Shaping a nanobody against a DUF2218 domain-containing protein

The target is a DUF2218 domain-containing protein, or possibly one domain of it, and the binder is a nanobody of 115 residues. All the structures and binding changes described here are a computer model's predictions, not measurements.

Target sequence: MPLSRAEIATPSGERLMSRLCQHWAHKFDVEQSEQQATITFEAGTCLMYAEPERLLVSIETLEEEHLDQLEGVVESHLVRMAKDEPLEIVWEN

Starting nanobody: EVQLVESGGGLVQAGESLRLSCAASGSISSFTMVGWYRQPPGKQREGVAAIMPKNKEIYAESVKGRFAISKANAKNTVYLQMNSLRPEDTAVYYCKVLRFFQRYWGQGTQVTVSS

In silico complex, binder last:
Amino acid sequence: MPLSRAEIATPSGERLMSRLCQHWAHKFDVEQSEQQATITFEAGTCLMYAEPERLLVSIETLEEEHLDQLEGVVESHLVRMAKDEPLEIVWEN
Amino acid sequence: EVQLVESGGGLVQAGESLRLSCAASGSISSFTMVGWYRQPPGKQREGVAAIMPKNKEIYAESVKGRFAISKANAKNTVYLQMNSLRPEDTAVYYCKVLRFFQRYWGQGTQVTVSS
């Protein structure tokens, strides 16, 4: 079952989530509310939920190879958008 | 709480078709993703097909062109049409729905394809 989750400690969850959604809005389907977002990629979905001190991220695909690819893509974009804020991202399957 | 009940499994010959149904206790129009997974004998569960937001359909390579996923929102039911069945399609088939971070699984229905 290709599913990964991360709980990222950050006070910037809503901002990071919004930046990520804005980045991909022209290429993928993005649904966003104040605390929640869904980005639909070709091979899977990324769900995010922003809390005051953490960002919850969940990625689901049909195939394991696609899961690994999406983990890398989402992680690299979040790290870049966090700029000088260090993020510790640990994917749990 | 969402409950899912699969039906339509059985024993068939290679080349035949089956249609699986998954009845949900809640409105399926509110789910982020609905899909079918399967567990072949002695193997890990694998994805088969899913309907993503905006009714985008995705399929595992092994079933493309043979299987078709659909849903009937008014009936809260997800379907899997399985055509040109092969012995390697033998598995327990599971329905799954995703409501944001909440995941719900059915009990599974056995599909056995004999040569």
């Amino acid at each position: 079952m290709p599913l990964s989750r991360a709980e990222i400690a950050t006070p910037s969850g809503e901002r990071l989530m919004s930046r990520l959604c804005q980045h991909w809005a022209h290429k993928f389907d993005v649904e966003q509310s104040e605390q929640q977002a869904t980005i639909t990629f070709e091979a899977g979905t990324c769900l995010m939920y922003a809390e005051p001190e953490r960002l919850l991220v969940s990625i689901e695909t049909l195939e394991e190879e696609h899961l690994d690819q999406l983990e890398g893509v989402v992680e690299s974009h979040l790290v870049r958008m966090a700029k000088d804020e260090p993020l510790e991202i640990v994917w749990e399957n | 709480e969402v409950q899912l009940v699969e039906s339509g499994g059985g024993l068939v010959q290679a080349g035949e078709s089956l249609r699986l149904s998954c009845a949900a206790s809640g409105s399926i129009s509110s789910f982020t993703m609905v899909g079918w997974y399967r567990q072949p004998p002695g193997k890990q569960r694998e994805g088969v097909a899913a309907i993503m937001p905006k009714n985008k359909e995705i399929y595992a390579e092994s079933v493309k062109g043979r299987f078709a996923i659909s849903k009937a929102n008014a009936k809260n039911t997800v379907y899997l049409q399985m055509n040109s069945l092969r012995p390697e399609d033998t598995a327990v088939y599971y329905c799954k729905v995703l409501r944001f971070f909440q995941r719900y699984w059915g009990q599974g229905t056995q599909v056995t394809v004999s040569s």

Residues are numbered sequentially along each chain, not by an antibody scheme. The starting design sits across the target's strands and reaches into neighboring loops. From CDR3, F101 lies against target L47, M48, Y49, L56, V57 and S58, with F100 and L98 also meeting L47. The nanobody's K96, R103, Y37 and M33 gather around target E60. From CDR2, K54 and K56 form salt bridges with target D29 and E42, while M52 and I58 make nonpolar contacts. Each variant is a substitution in the nanobody, made on the best design so far and compared with it.

Variant 1. K54→S is predicted to be very harmful. The CDR2 lysine rests against D29, in a target loop, and pairs with its negative charge. Serine is much shorter and uncharged, and with it the model finds no reliable way to dock the nanobody. Losing the salt bridge is a plausible cause. The starting design stays.

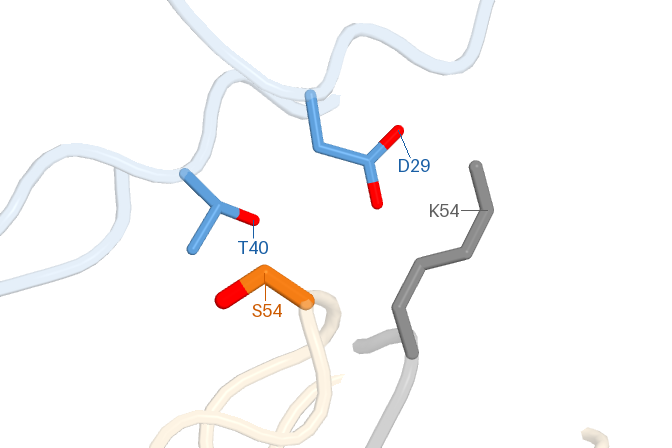
K54→S beside target D29 and T40, with the old side chain in gray, the new one in orange and the target's residues in blue. In every panel, a dashed line is a polar contact in that particular model; the text follows the consensus of the predictions, so the two can differ.

Variant 2. With M52→L, the modelled interface improves. The CDR2 methionine lies over target T40, G44 and T45, and leucine keeps T40 and G44 while giving up T45. The gain therefore does not come from touching more of the target. Perhaps a compact, less flexible hydrophobic side chain sits more neatly on these small residues. L52 is carried forward.

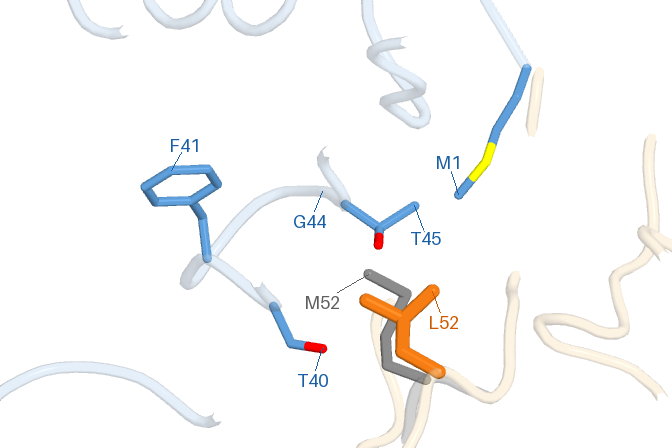
M52→L with target M1, T40, F41, G44 and T45.

Variant 3. A50→F is strongly disfavored by the calculation. The CDR2 alanine only grazes target L62, which might suggest a gap to fill. With phenylalanine, however, the placement of the whole nanobody becomes uncertain. There may be too little room for a ring, either against the target or among the nanobody's own side chains. A50 stays.

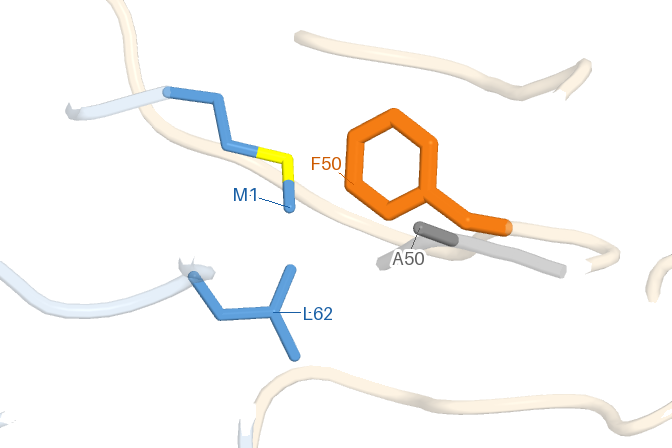
A50→F near target M1 and L62.

Variant 4. L98→F is predicted to weaken binding greatly. This CDR3 leucine leans on target L47, as do F100 and F101. Phenylalanine keeps the position hydrophobic but is larger and flatter, and no dependable complex emerges. It probably crowds a cluster that leucine already fits, and the design keeps L98.

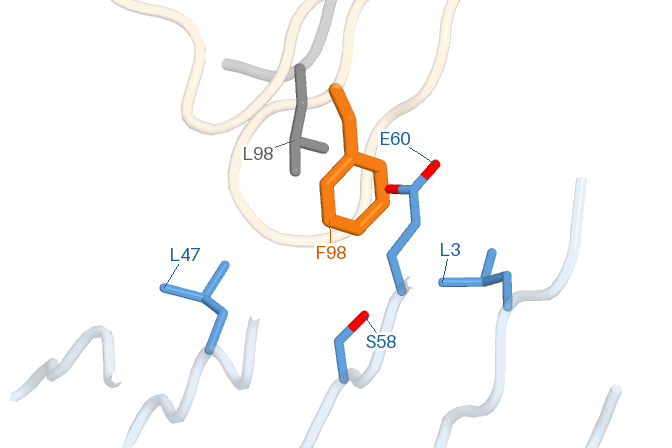
L98→F with target L3, L47, S58 and E60.

Variant 5. I58→W is far inferior by the score. The CDR2 isoleucine makes an aliphatic contact with L62 in a target loop. The tryptophan version has no trustworthy docked structure to inspect, but its broad double ring may be unable to reproduce that fit. I58 is retained.

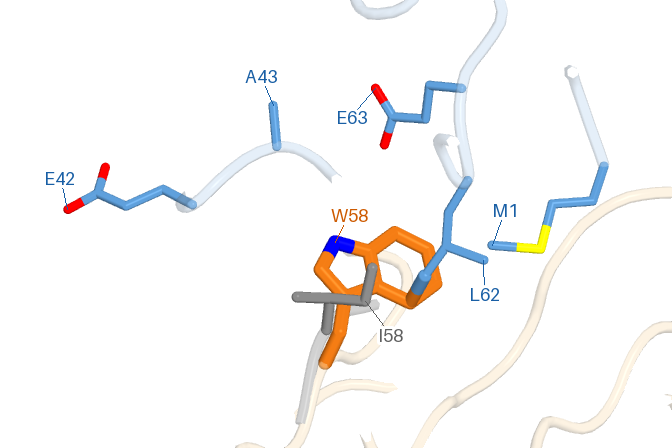
I58→W among target M1, E42, A43, L62 and E63.

Variant 6. With R103→I, the modelled interface deteriorates sharply. The CDR3 arginine lies against target L3, hydrogen bonds to S58 and forms a salt bridge with E60, though it also comes near the like charge of target R5. Isoleucine removes that repulsion along with the capacity for either polar bond, and the model cannot settle on a binding arrangement. The bonds seem to be worth more than the repulsion costs, so R103 stays.

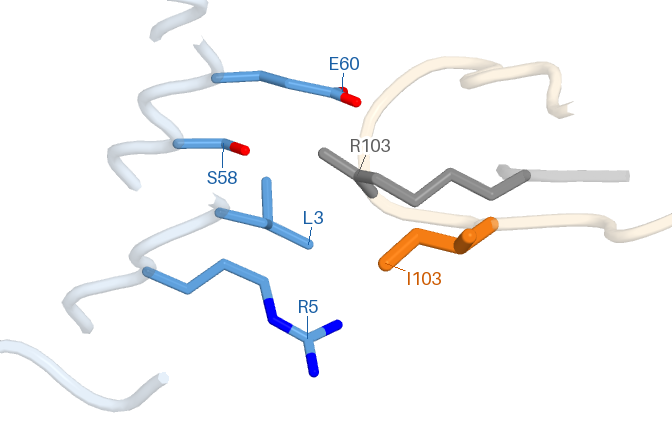
R103→I facing target L3, R5, S58 and E60.

Variant 7. Y59→W is predicted to be harmless, though no help. The CDR2 tyrosine merely brushes target L62, and tryptophan brushes L62 and E63. The larger ring makes no substantial contact, which suggests a position on the fringe of the interface. The design keeps Y59.

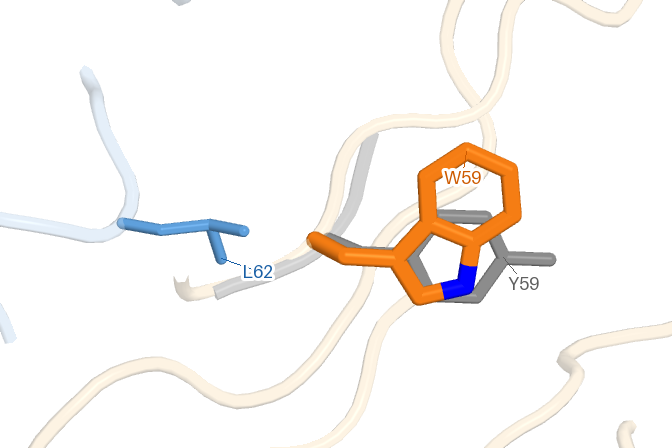
Y59→W near target L62.

Variant 8. T32→R is disfavored by the calculation. The CDR1 threonine touches target L47. Arginine keeps that contact and adds a salt bridge with target E31 and a hydrogen bond to T38, so the contacts do not explain the decline. Confining a long, charged side chain here may cost more than the new bonds return. T32 remains.

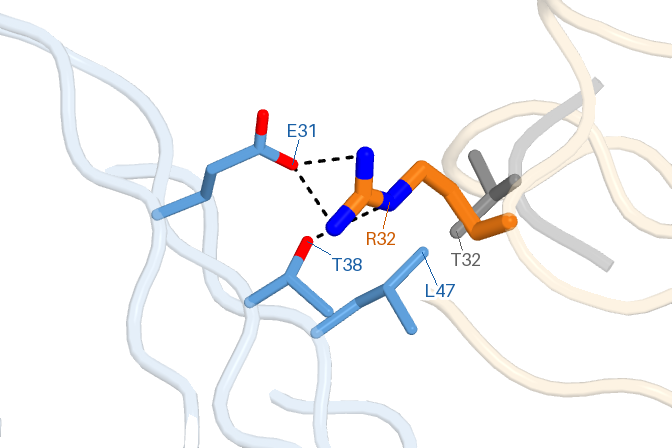
T32→R with target E31, T38 and L47.

Variant 9. P53→L is predicted to strengthen binding. The CDR2 proline has only glancing contact with target E31, T38 and T40, whereas leucine extends far enough to settle against E31 and T38. That reach is a likely source of the gain, although removing proline also frees the loop's backbone. The best design so far now carries M52→L + P53→L.

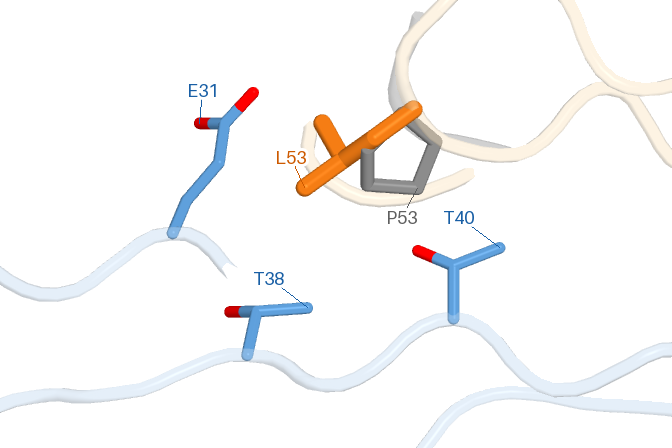
P53→L beside target E31, T38 and T40.

Variant 10. F101→Y is predicted to be severely harmful. The CDR3 phenylalanine nestles into the largely hydrophobic patch formed by target L47, M48, Y49, L56, V57 and S58. Tyrosine adds just a hydroxyl, yet the model loses confidence in the complex. The hydroxyl may have no room, or it may be buried without a hydrogen-bonding partner. F101 is kept.

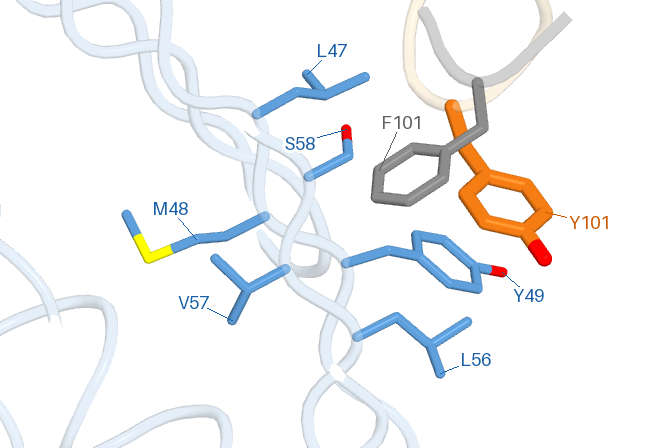
F101→Y against target L47, M48, Y49, L56, V57 and S58.

Variant 11. Y59→S leaves the score about level. Serine skims target L62 and E63, where tyrosine skims L62. Elsewhere the nanobody's F101 loses its contact with target V57, at no evident overall cost. Since both a larger and a much smaller side chain are tolerated, position 59 appears to contribute little, and Y59 stays.

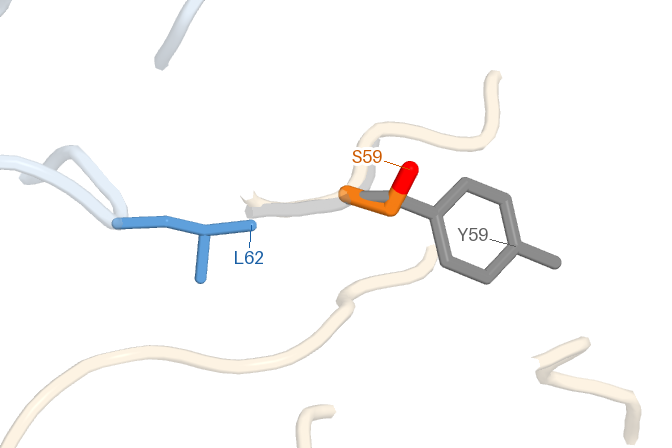
Y59→S near target L62.

Variant 12. R103→I, now in a design with leucine at both 52 and 53, is strongly disfavored by the calculation. As before, it replaces an arginine that touches target L3 and bonds to S58 and E60, and no credible docking results. The extra CDR2 contact apparently cannot make up for this loss in CDR3. R103 is retained.

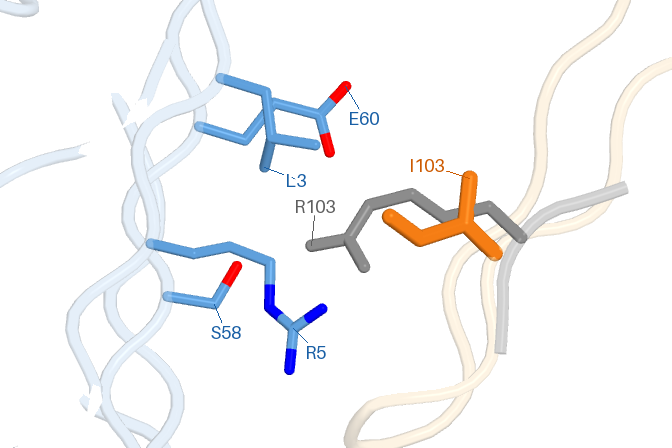
R103→I with target L3, R5, S58 and E60.

Variant 13. I58→V is predicted to weaken binding drastically. Valine is only one carbon smaller than the isoleucine that meets target L62, but the nanobody no longer has a well-defined position on the target. With tryptophan also faring badly, this site seems to need a close match in size and shape. The contact with L62 alone does not account for so large an effect. I58 stays.

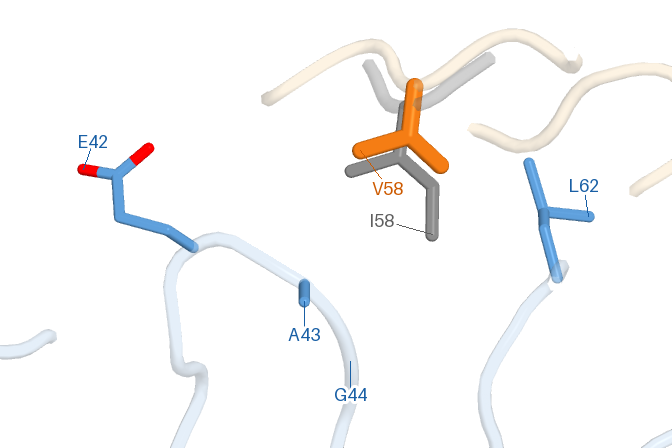
I58→V near target E42, A43, G44 and L62.

Variant 14. A50→W is much inferior by the score. In place of alanine's slight touch on target L62 comes the bulkiest side chain available, and the predicted complex is unreliable, as it is with phenylalanine. Both results fit a cramped position, showing that a light contact need not mean spare room. The design keeps A50.

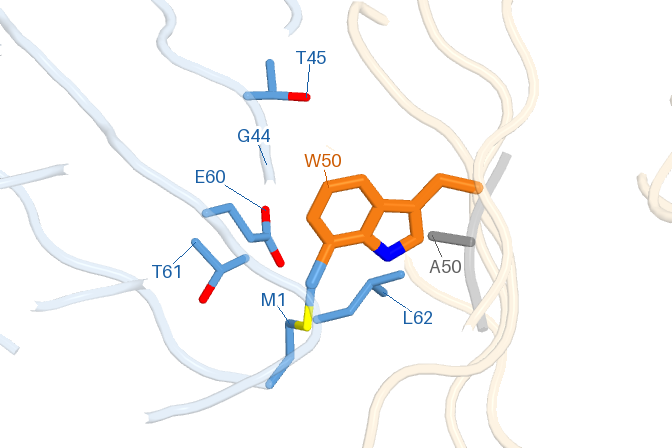
A50→W with target M1, G44, T45, E60, T61 and L62.

Variant 15. S29→A is predicted to be neutral. Neither serine nor alanine at this CDR1 position makes lasting contact with the target, so removing the hydroxyl presumably has little to disturb. S29 remains.

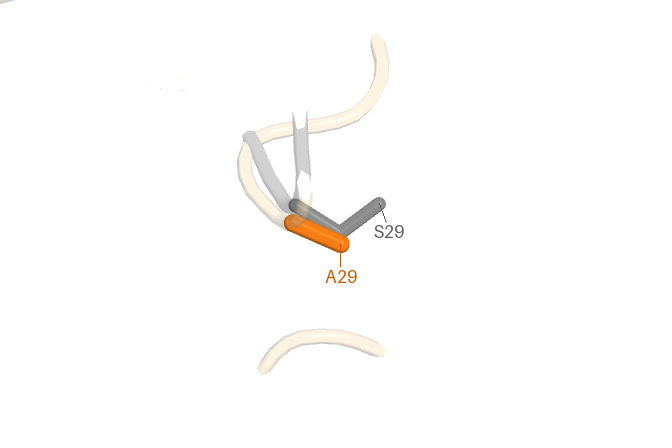
S29→A, with no target residue close enough to be drawn.

Variant 16. L53→R is favored by the calculation. Leucine lies against target E31 and T38. Arginine gives up T38 but stays alongside E31 and adds a salt bridge to it. The neighboring K54 also regains its salt bridge with target D29, which is missing in the L53 model. Across proline, leucine and arginine, reaching E31 seems useful and matching its charge more useful still. R53 is carried forward.

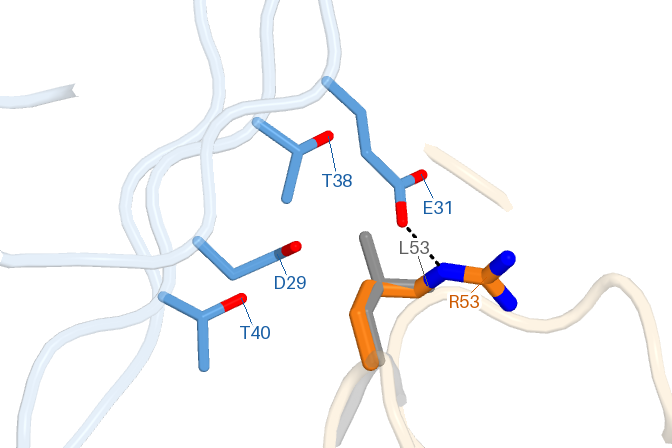
L53→R with target D29, E31, T38 and T40.

The best design overall differs from the start by M52→L + P53→R. It is far superior to the starting design by the score, and its interface is predicted with confidence.

Final nanobody: EVQLVESGGGLVQAGESLRLSCAASGSISSFTMVGWYRQPPGKQREGVAAILRKNKEIYAESVKGRFAISKANAKNTVYLQMNSLRPEDTAVYYCKVLRFFQRYWGQGTQVTVSS

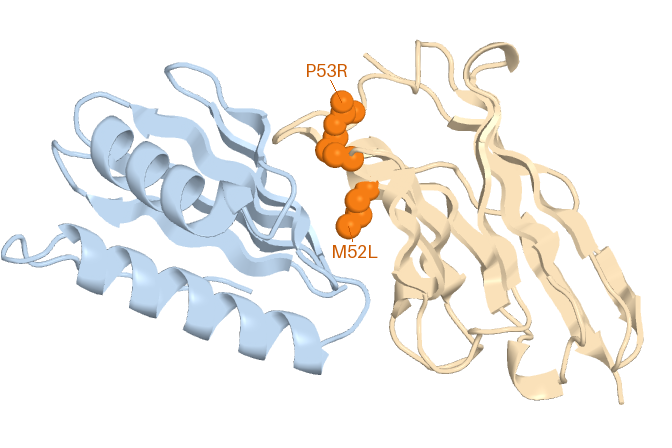
The whole final complex, with the target in pale blue, the nanobody in pale orange and the side chains that differ from the start as orange spheres.

The predictions favor a binder that covers the target's hydrophobic strand surface and answers its acidic residues with positive charge. The patch around target L47, Y49 and L56 takes phenylalanine at nanobody position 101, supported by leucine at 98 and the untested F100. Target S58 and E60 suit arginine at 103, even with target R5 nearby, and the nanobody's K96 also pairs with E60.

In CDR2, the model prefers leucine at 52 over target T40 and G44, arginine at 53 for target E31, and lysine at 54 for target D29. The nanobody's K56, also untested, extends this charge pairing to target E42. Near target L62, the preference is for isoleucine at 58 and a small residue, alanine, at 50. Positions 29 and 59 appear to matter little.

The changes the calculation disfavors are removing the charge at 54 or 103, putting an aromatic ring at 50 or 98, adding a hydroxyl at 101, and making 58 bulkier or smaller. It also disfavors arginine at 32, even though that side chain reaches target E31 just as R53 does. On this target, the predicted value of a salt bridge depends on the position that supplies it.